User: The target is a WYL domain-containing protein from an unclassified Paenibacillus, possibly a single domain of it: MNKYIGRVVEIIYLDRLGKVTQRKIEVRAIKGRVVRAYCLQQRAPRVFVIDRILAVAPIHFKAAAYR

The starting antibody Fv, numbered sequentially along each chain: VH: EVQLQESGPGLVKPSQSLSLTCTVTGYSITSGNVWNWLRQLPGNKLEWMGYITSDGKTGYNPSLKRRISITRDTSKNQFFLQLNSVTTEDTATYYCARLYYDGNGYIDYWGQGTSVTVSS VL: DIQMTQTTSSLSASLGDRVTISCRASQDVAILVNWYQQKPDGTVKLLIYYAEDLQSGVPSRFSGSGSGTDYSLTISNLDQDDIATYFCQQSYTDPLTFGGGTKLEIK

The two are predicted to dock like this:
Amino acid sequence: MNKYIGRVVEIIYLDRLGKVTQRKIEVRAIKGRVVRAYCLQQRAPRVFVIDRILAVAPIHFKAAAYR
Amino acid sequence: EVQLQESGPGLVKPSQSLSLTCTVTGYSITSGNVWNWLRQLPGNKLEWMGYITSDGKTGYNPSLKRRISITRDTSKNQFFLQLNSVTTEDTATYYCARLYYDGNGYIDYWGQGTSVTVSS
Amino acid sequence: DIQMTQTTSSLSASLGDRVTISCRASQDVAILVNWYQQKPDGTVKLLIYYAEDLQSGVPSRFSGSGSGTDYSLTISNLDQDDIATYFCQQSYTDPLTFGGGTKLEIK
Repeated sequence: MNKYIGRVVEIIYLDRLGKVTQRKIEVRAIKGRVVRAYCLQQRAPRVFVIDRILAVAPIHFKAAAYR
Repeated sequence: EVQLQESGPGLVKPSQSLSLTCTVTGYSITSGNVWNWLRQLPGNKLEWMGYITSDGKTGYNPSLKRRISITRDTSKNQFFLQLNSVTTEDTATYYCARLYYDGNGYIDYWGQGTSVTVSS
Repeated sequence: DIQMTQTTSSLSASLGDRVTISCRASQDVAILVNWYQQKPDGTVKLLIYYAEDLQSGVPSRFSGSGSGTDYSLTISNLDQDDIATYFCQQSYTDPLTFGGGTKLEIK
């Protein structure tokens, strides 16, 4: 996950309630076992547990997001 | 502002059912988030009991699973707790609460709490 | 189930003091620890979520820290309004579980 900091990725996430969702997120930071991100669909900050991220794929490169 | 208010009888006899209502104002229970029941047992013991989601799915604490039911009436913006076969060990202050759901969650609004005594 | 332990059940301090309340999880909870304040009248409000994030409307003299199994809540510049019981709670997995509480009194 560290290699995606500042990038927009698509994740498949297993949430605490057992629901599997697809999310488009801008990765902002990695702290321990969590990803702090901005969720593009919900337009809000989110926290994701790394162990519950089932899949990751880059979808767009946003060079301005690295500033 | 989101507000939650518990209501229901304060005294229930053993072996009967406890029924409580949570009335929510300022936010629709179908618009998102997770709607919870909790209780505080003697000795400051907070126990999560279960939830109903904004789309009507439920989840229960395994310690209560055979006795608990959580339902809702979306037209009144209310959700309900039923706890069957109560004993004196179910004497507690009961809270309804909203869990802000972002994939994990934290409880951002609590009801005032309502005291329920189970006694003969 | 994940057990949350607050070994200090009560704490007495003076106005203006700084106090730290500890909370330990029985396993790693990935910073998914929330802190609540219960006033003497039974009302409860959220202070800190996800170990360190301050809830809107909560004074900045409240702060949280921790990772893995060890978490703490710090209250600086104690005020009369801080007389309450403080609970940690994990959101890592169901069932959600709470610490036993730490009662703060101002002498």

Reply: None of these binders has been made or tested; the structures and binding effects are all predictions.

User: Heavy Gly103Arg would impair predicted recognition of the target. True?

Reply: True, so the starting design remains the reference. Gly103, in CDR-H3, forms a backbone-to-backbone hydrogen bond with target Arg16. The arginine variant has no reliably modelled pose, so its contacts cannot explain the loss.

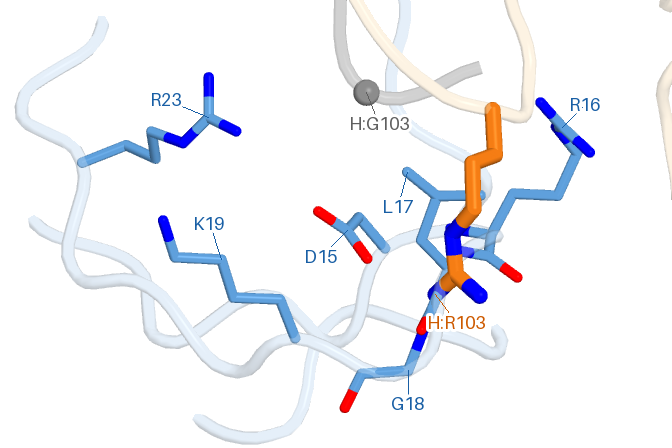
Heavy Gly103Arg overlaid on the earlier pose near target Asp15, Arg16 and Leu17, with the old side chain gray, the new one orange and target residues blue. Here and below, any dashes link polar atoms that lie close in one sampled model; a bond that most other predictions lack is treated as absent in the text.

User: Does heavy Asn104Asp + light Tyr50His favour binding or disfavour it?

Reply: The prediction favours it, and this becomes the reference. Heavy Asn104 hydrogen-bonds with target Arg16 and Val47. Aspartate gives up Val47 but keeps Arg16, adding a hydrogen bond to Tyr13 and a salt bridge to Arg52. In CDR-L2, His50 preserves the tyrosine's packing on target Val47 and adds a backbone hydrogen bond with Arg36. Either edit, or both, could be responsible.

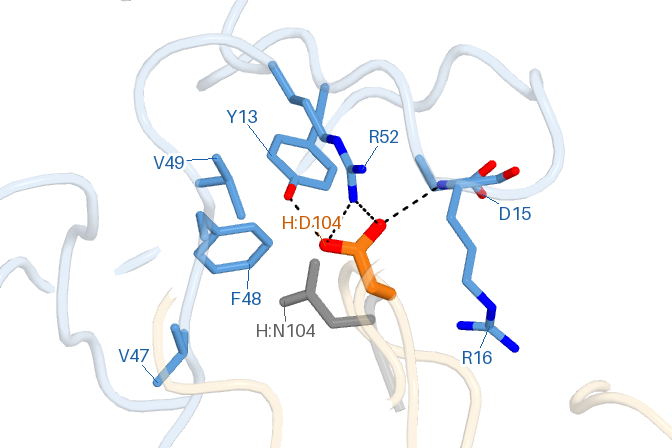
Heavy Asn104Asp with target Tyr13, Arg16, Val47 and Arg52.

User: I'm curious whether heavy Asp55Glu leaves the target bound more firmly than the reference does.

Reply: No, about as firmly in the model, so the reference stays. This CDR-H2 aspartate has no lasting target contact, while the longer glutamate forms a salt bridge with target Lys19. Perhaps exposure to water makes that pair worth little.

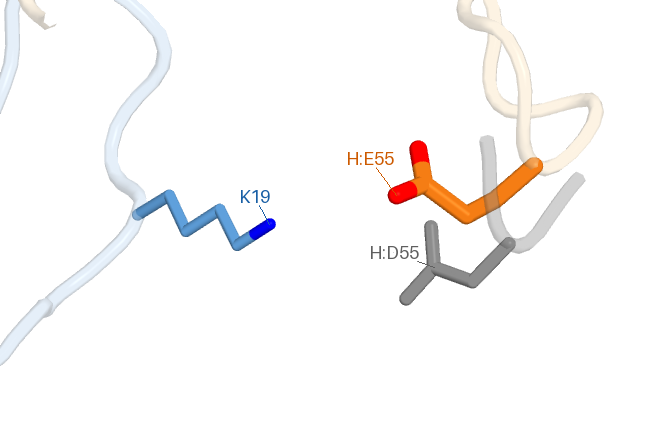
Heavy Asp55Glu with target Lys19.

User: Heavy Gly103Arg + light Ile31Leu would impair recognition. True?

Reply: True, predicted recognition suffers, and both edits are dropped. In CDR-L1, leucine rests on target Val34 just as isoleucine does. Heavy Gly103 only grazes the target in this reference, whereas arginine makes a backbone hydrogen bond with Arg16 and touches Leu17. However, heavy Tyr101 stops packing on target Asp15, and heavy Asp104 loses its Tyr13 packing and a hydrogen bond with Arg16. Arginine may disturb the loop, which would fit its earlier result, though leucine's share is unknown.

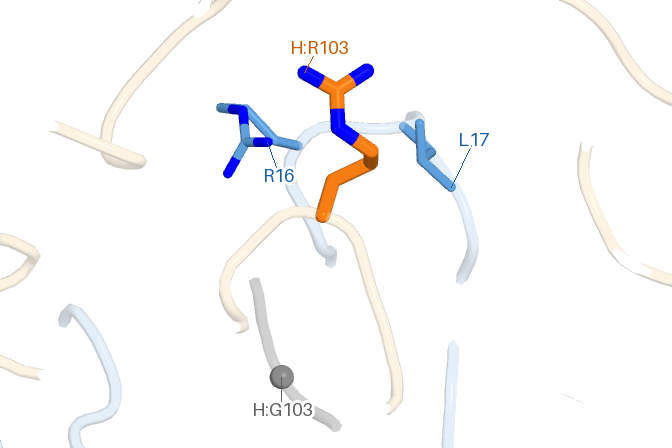
Heavy Gly103Arg near target Arg16 and Leu17, with the old binder overlaid on the new pose.

User: Does light Leu96Gly favour binding or disfavour it?

Reply: Disfavours it, by prediction, so leucine stays. This CDR-L3 side chain lies against target Arg16, and glycine leaves nothing to make that contact. Heavy Gly103 gains a backbone hydrogen bond with Arg16 while heavy Asp104 loses one, so the missing packing is the likely cost.

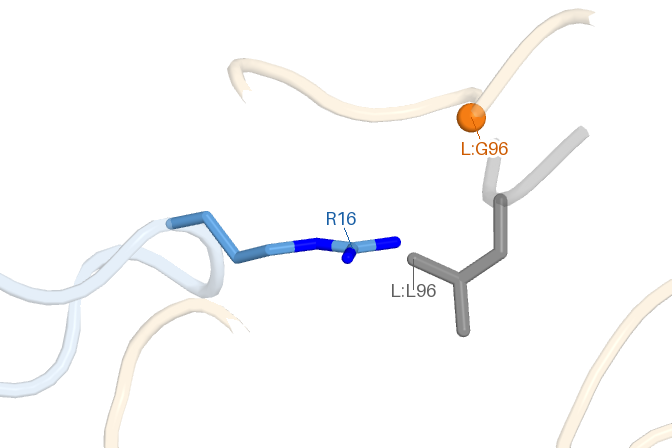
Light Leu96Gly with target Arg16.

User: Would heavy Gly105Arg hold the target more firmly than the reference?

Reply: No, far less firmly in the model, and it is discarded. Gly105 makes no consistent target contact. Arginine presses against target Arg16, bringing positive charges together, and neighbouring heavy Asp104 loses its Tyr13 packing and a hydrogen bond with Arg16. Repulsion and crowding probably outweigh heavy Asp102's new contact with target Gln42.

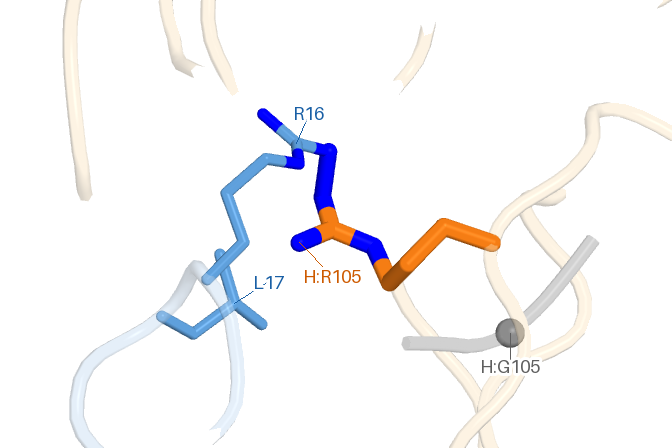
Heavy Gly105Arg with target Arg16 and Leu17.

User: Light Tyr92Asn would impair recognition. True?

Reply: True, and the predicted loss is large, so tyrosine stays. From CDR-L3, it hydrogen-bonds to target Arg33 and packs against Val49 and Arg52. Asparagine retains only the backbone hydrogen bond with Arg52, apparently being too small to span this patch. Heavy Asp104 also loses its packing on target Tyr13.

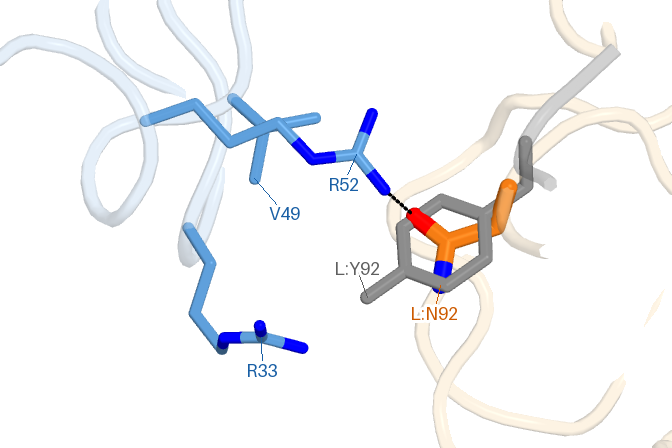
Light Tyr92Asn with target Arg33, Val49 and Arg52.

User: Does light Asp28Ser favour binding or disfavour it?

Reply: The model disfavours it, and the reference is unchanged. Asp28, in CDR-L1, forms a salt bridge with target Arg33, which short, neutral serine cannot replace. Light Tyr92 also loses its Arg33 hydrogen bond and Arg52 packing, suggesting that aspartate helps position Arg33 for the tyrosine.

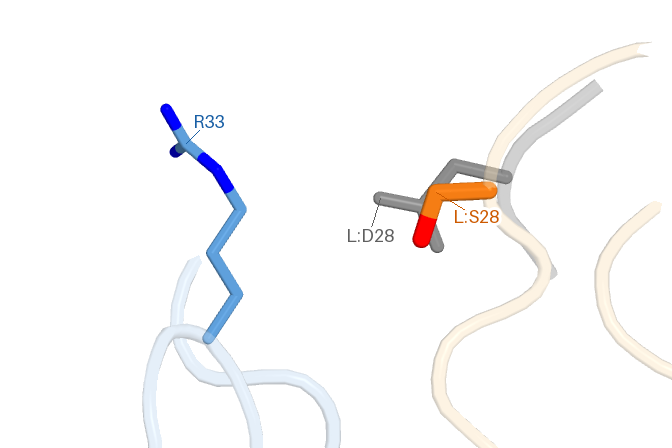
Light Asp28Ser with target Arg33.

User: I'd appreciate your insight on whether light Tyr49Asn binds more firmly than the reference.

Reply: No, predicted binding is much the same, and the edit is not kept. Neither residue at this framework position keeps a hold on the target here, which fits the lack of effect.

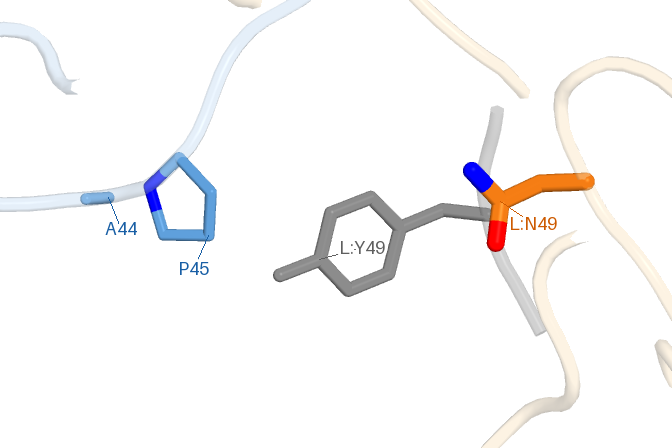
Light Tyr49Asn with target Ala44 and Pro45.

User: Heavy Tyr101Thr would impair recognition. True?

Reply: Not true; predicted recognition improves, making this the reference. The CDR-H3 tyrosine hydrogen-bonds to target Asp15 and packs on Asp15 and Leu17. Threonine instead hydrogen-bonds to Arg23 and Arg46 and touches Gln42, while heavy Val34 now meets Leu17. The small polar side chain seems to let the loop settle differently, with a net gain even though heavy Asp102 trades its Arg46 packing for a place beside the like-charged target Asp15.

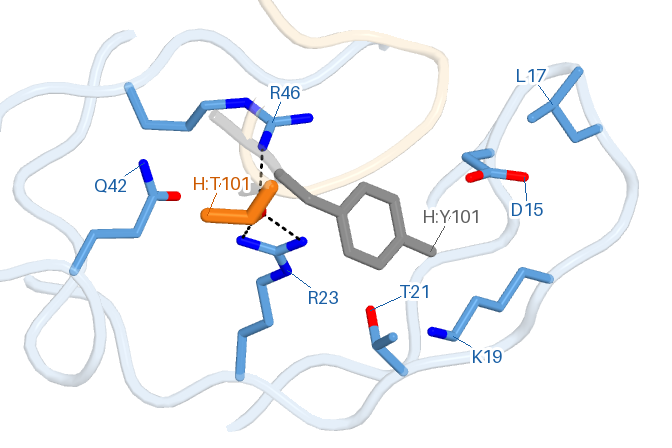
Heavy Tyr101Thr with target Asp15, Leu17, Arg23, Gln42 and Arg46.

User: Does light Tyr92Trp favour binding or disfavour it?

Reply: Disfavours it in the prediction, so tyrosine remains. Tryptophan still packs on target Arg33 and Val49 and keeps the backbone hydrogen bond with Arg52, but loses the Arg33 hydrogen bond and Arg52 packing. Light His50 also slips off target Arg46. A large ring seems to supply only part of what tyrosine offers.

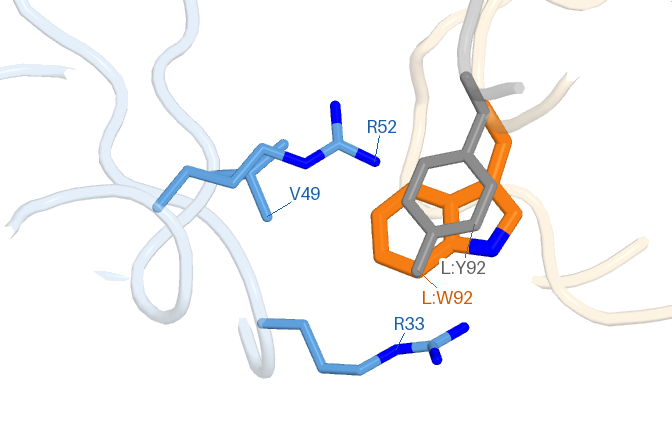
Light Tyr92Trp with target Arg33, Val49 and Arg52.

User: I'm curious whether heavy Asp104Gly grips more firmly than the reference.

Reply: No, the modelled grip is much weaker, so aspartate stays. Glycine manages only a backbone hydrogen bond with target Arg16, giving up the Arg52 salt bridge, the Tyr13 hydrogen bond and the surrounding packing. Heavy Thr101 also lets go of target Arg23 and Gln42, and heavy Val34 of Leu17. Aspartate appears to anchor the loop.

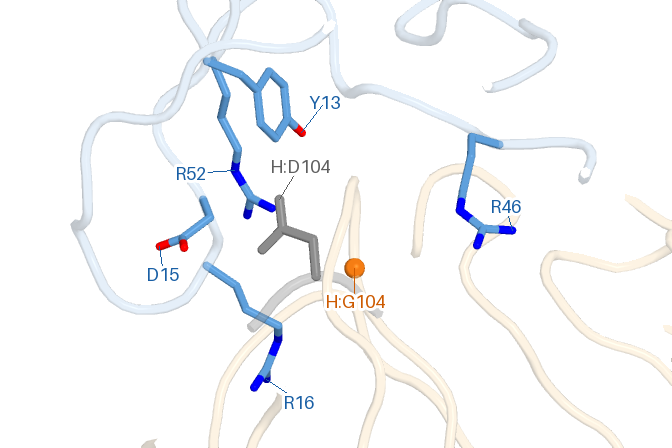
Heavy Asp104Gly with target Tyr13, Asp15, Arg16 and Arg52.

User: Heavy Thr101Ile + light Tyr92Val would impair recognition. True?

Reply: True, severely so in the prediction, and neither edit is kept. Lacking a hydroxyl, isoleucine trades threonine's hydrogen bonds to target Arg23 and Arg46 for packing on Asp15 and Leu17. Valine abandons the tyrosine's contacts with target Arg33, Val49 and Arg52, merely brushing Arg16. That echoes the other replacements of light Tyr92, but the two edits' costs cannot be separated.

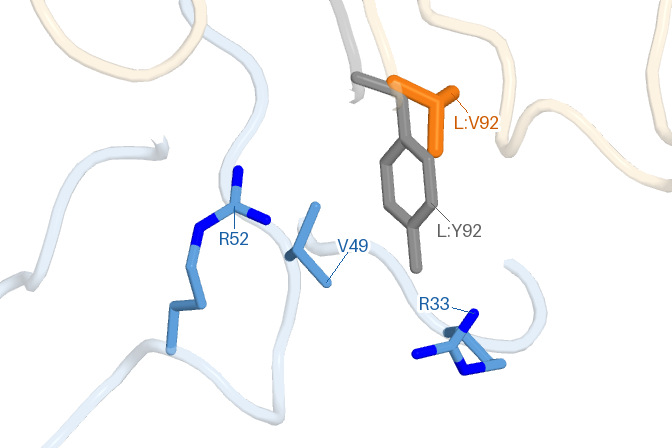
Light Tyr92Val with target Arg33, Val49 and Arg52.

User: Does light Ile31Asp favour binding or disfavour it?

Reply: Favours it, according to the model, and it becomes the reference. Isoleucine packs on target Val34 and Val47. Aspartate keeps Val47 and forms a salt bridge with Arg36. That charge pairing seems worth more than the lost Val34 contact and heavy Thr101's lost hydrogen bond to target Arg46.

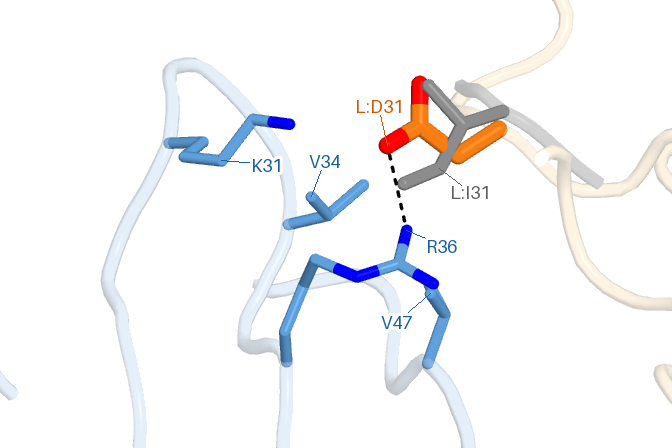
Light Ile31Asp with target Lys31, Val34, Arg36 and Val47.

User: Would heavy Tyr106His + light Leu96Phe hold the target more firmly than the reference?

Reply: No, less firmly by prediction, so the reference stands. Histidine loses heavy Tyr106's hydrogen bond to target Gln42, while phenylalanine packs on Arg16 as leucine does. Light Asp31 gains a salt bridge to target Lys31, but light Asp31, Leu32 and His50 lose packing on Val47, Val49 and Arg46, respectively. Either edit could be behind the decline.

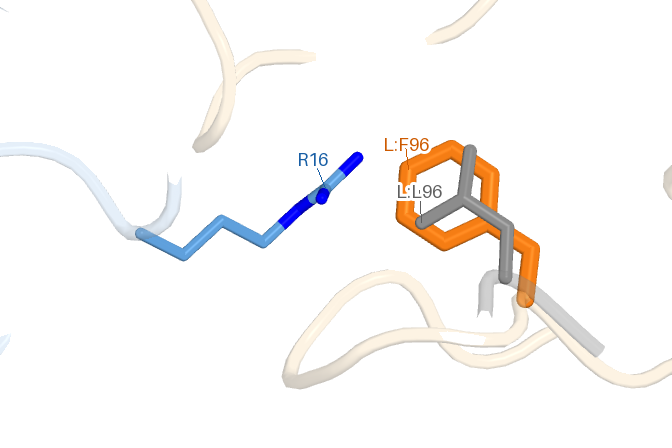
Light Leu96Phe with target Arg16.

User: Which design is best overall?

Reply: The one carrying heavy Tyr101Thr + heavy Asn104Asp + light Ile31Asp + light Tyr50His. Its interface is confidently modelled, and its predicted binding is far better than the starting design's.

Its sequence: VH: EVQLQESGPGLVKPSQSLSLTCTVTGYSITSGNVWNWLRQLPGNKLEWMGYITSDGKTGYNPSLKRRISITRDTSKNQFFLQLNSVTTEDTATYYCARLYTDGDGYIDYWGQGTSVTVSS VL: DIQMTQTTSSLSASLGDRVTISCRASQDVADLVNWYQQKPDGTVKLLIYHAEDLQSGVPSRFSGSGSGTDYSLTISNLDQDDIATYFCQQSYTDPLTFGGGTKLEIK

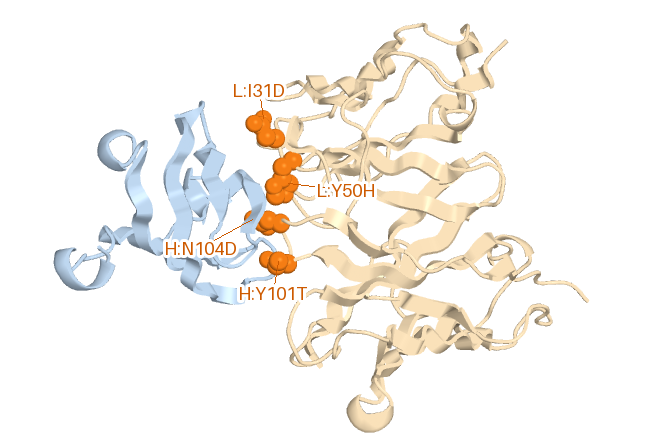
The final complex, target pale blue and binder pale orange, with side chains that differ from the start as orange spheres.

User: What does this target want from a binder?

Reply: The predictions favour well-placed acids against its arginine-rich face: heavy Asp104 at target Arg52 and Tyr13, light Asp28 at Arg33, and light Asp31 at Arg36, which light Glu52 and Asp53 also engage. Not every salt bridge helps, as the one to target Lys19 shows.

They also favour tyrosine at light 92, whose ring and hydroxyl span target Arg33, Val49 and Arg52, and small, polar threonine at heavy 101, facing Arg23 and Gln42. Target Arg16 suits a packing side chain such as light Leu96, with glycines at heavy 103 and 105 leaving room nearby.

They argue against arginine at those glycines, against replacing light Tyr92 even with a larger ring, and against stripping the side chains from heavy Asp104, light Asp28 or light Leu96.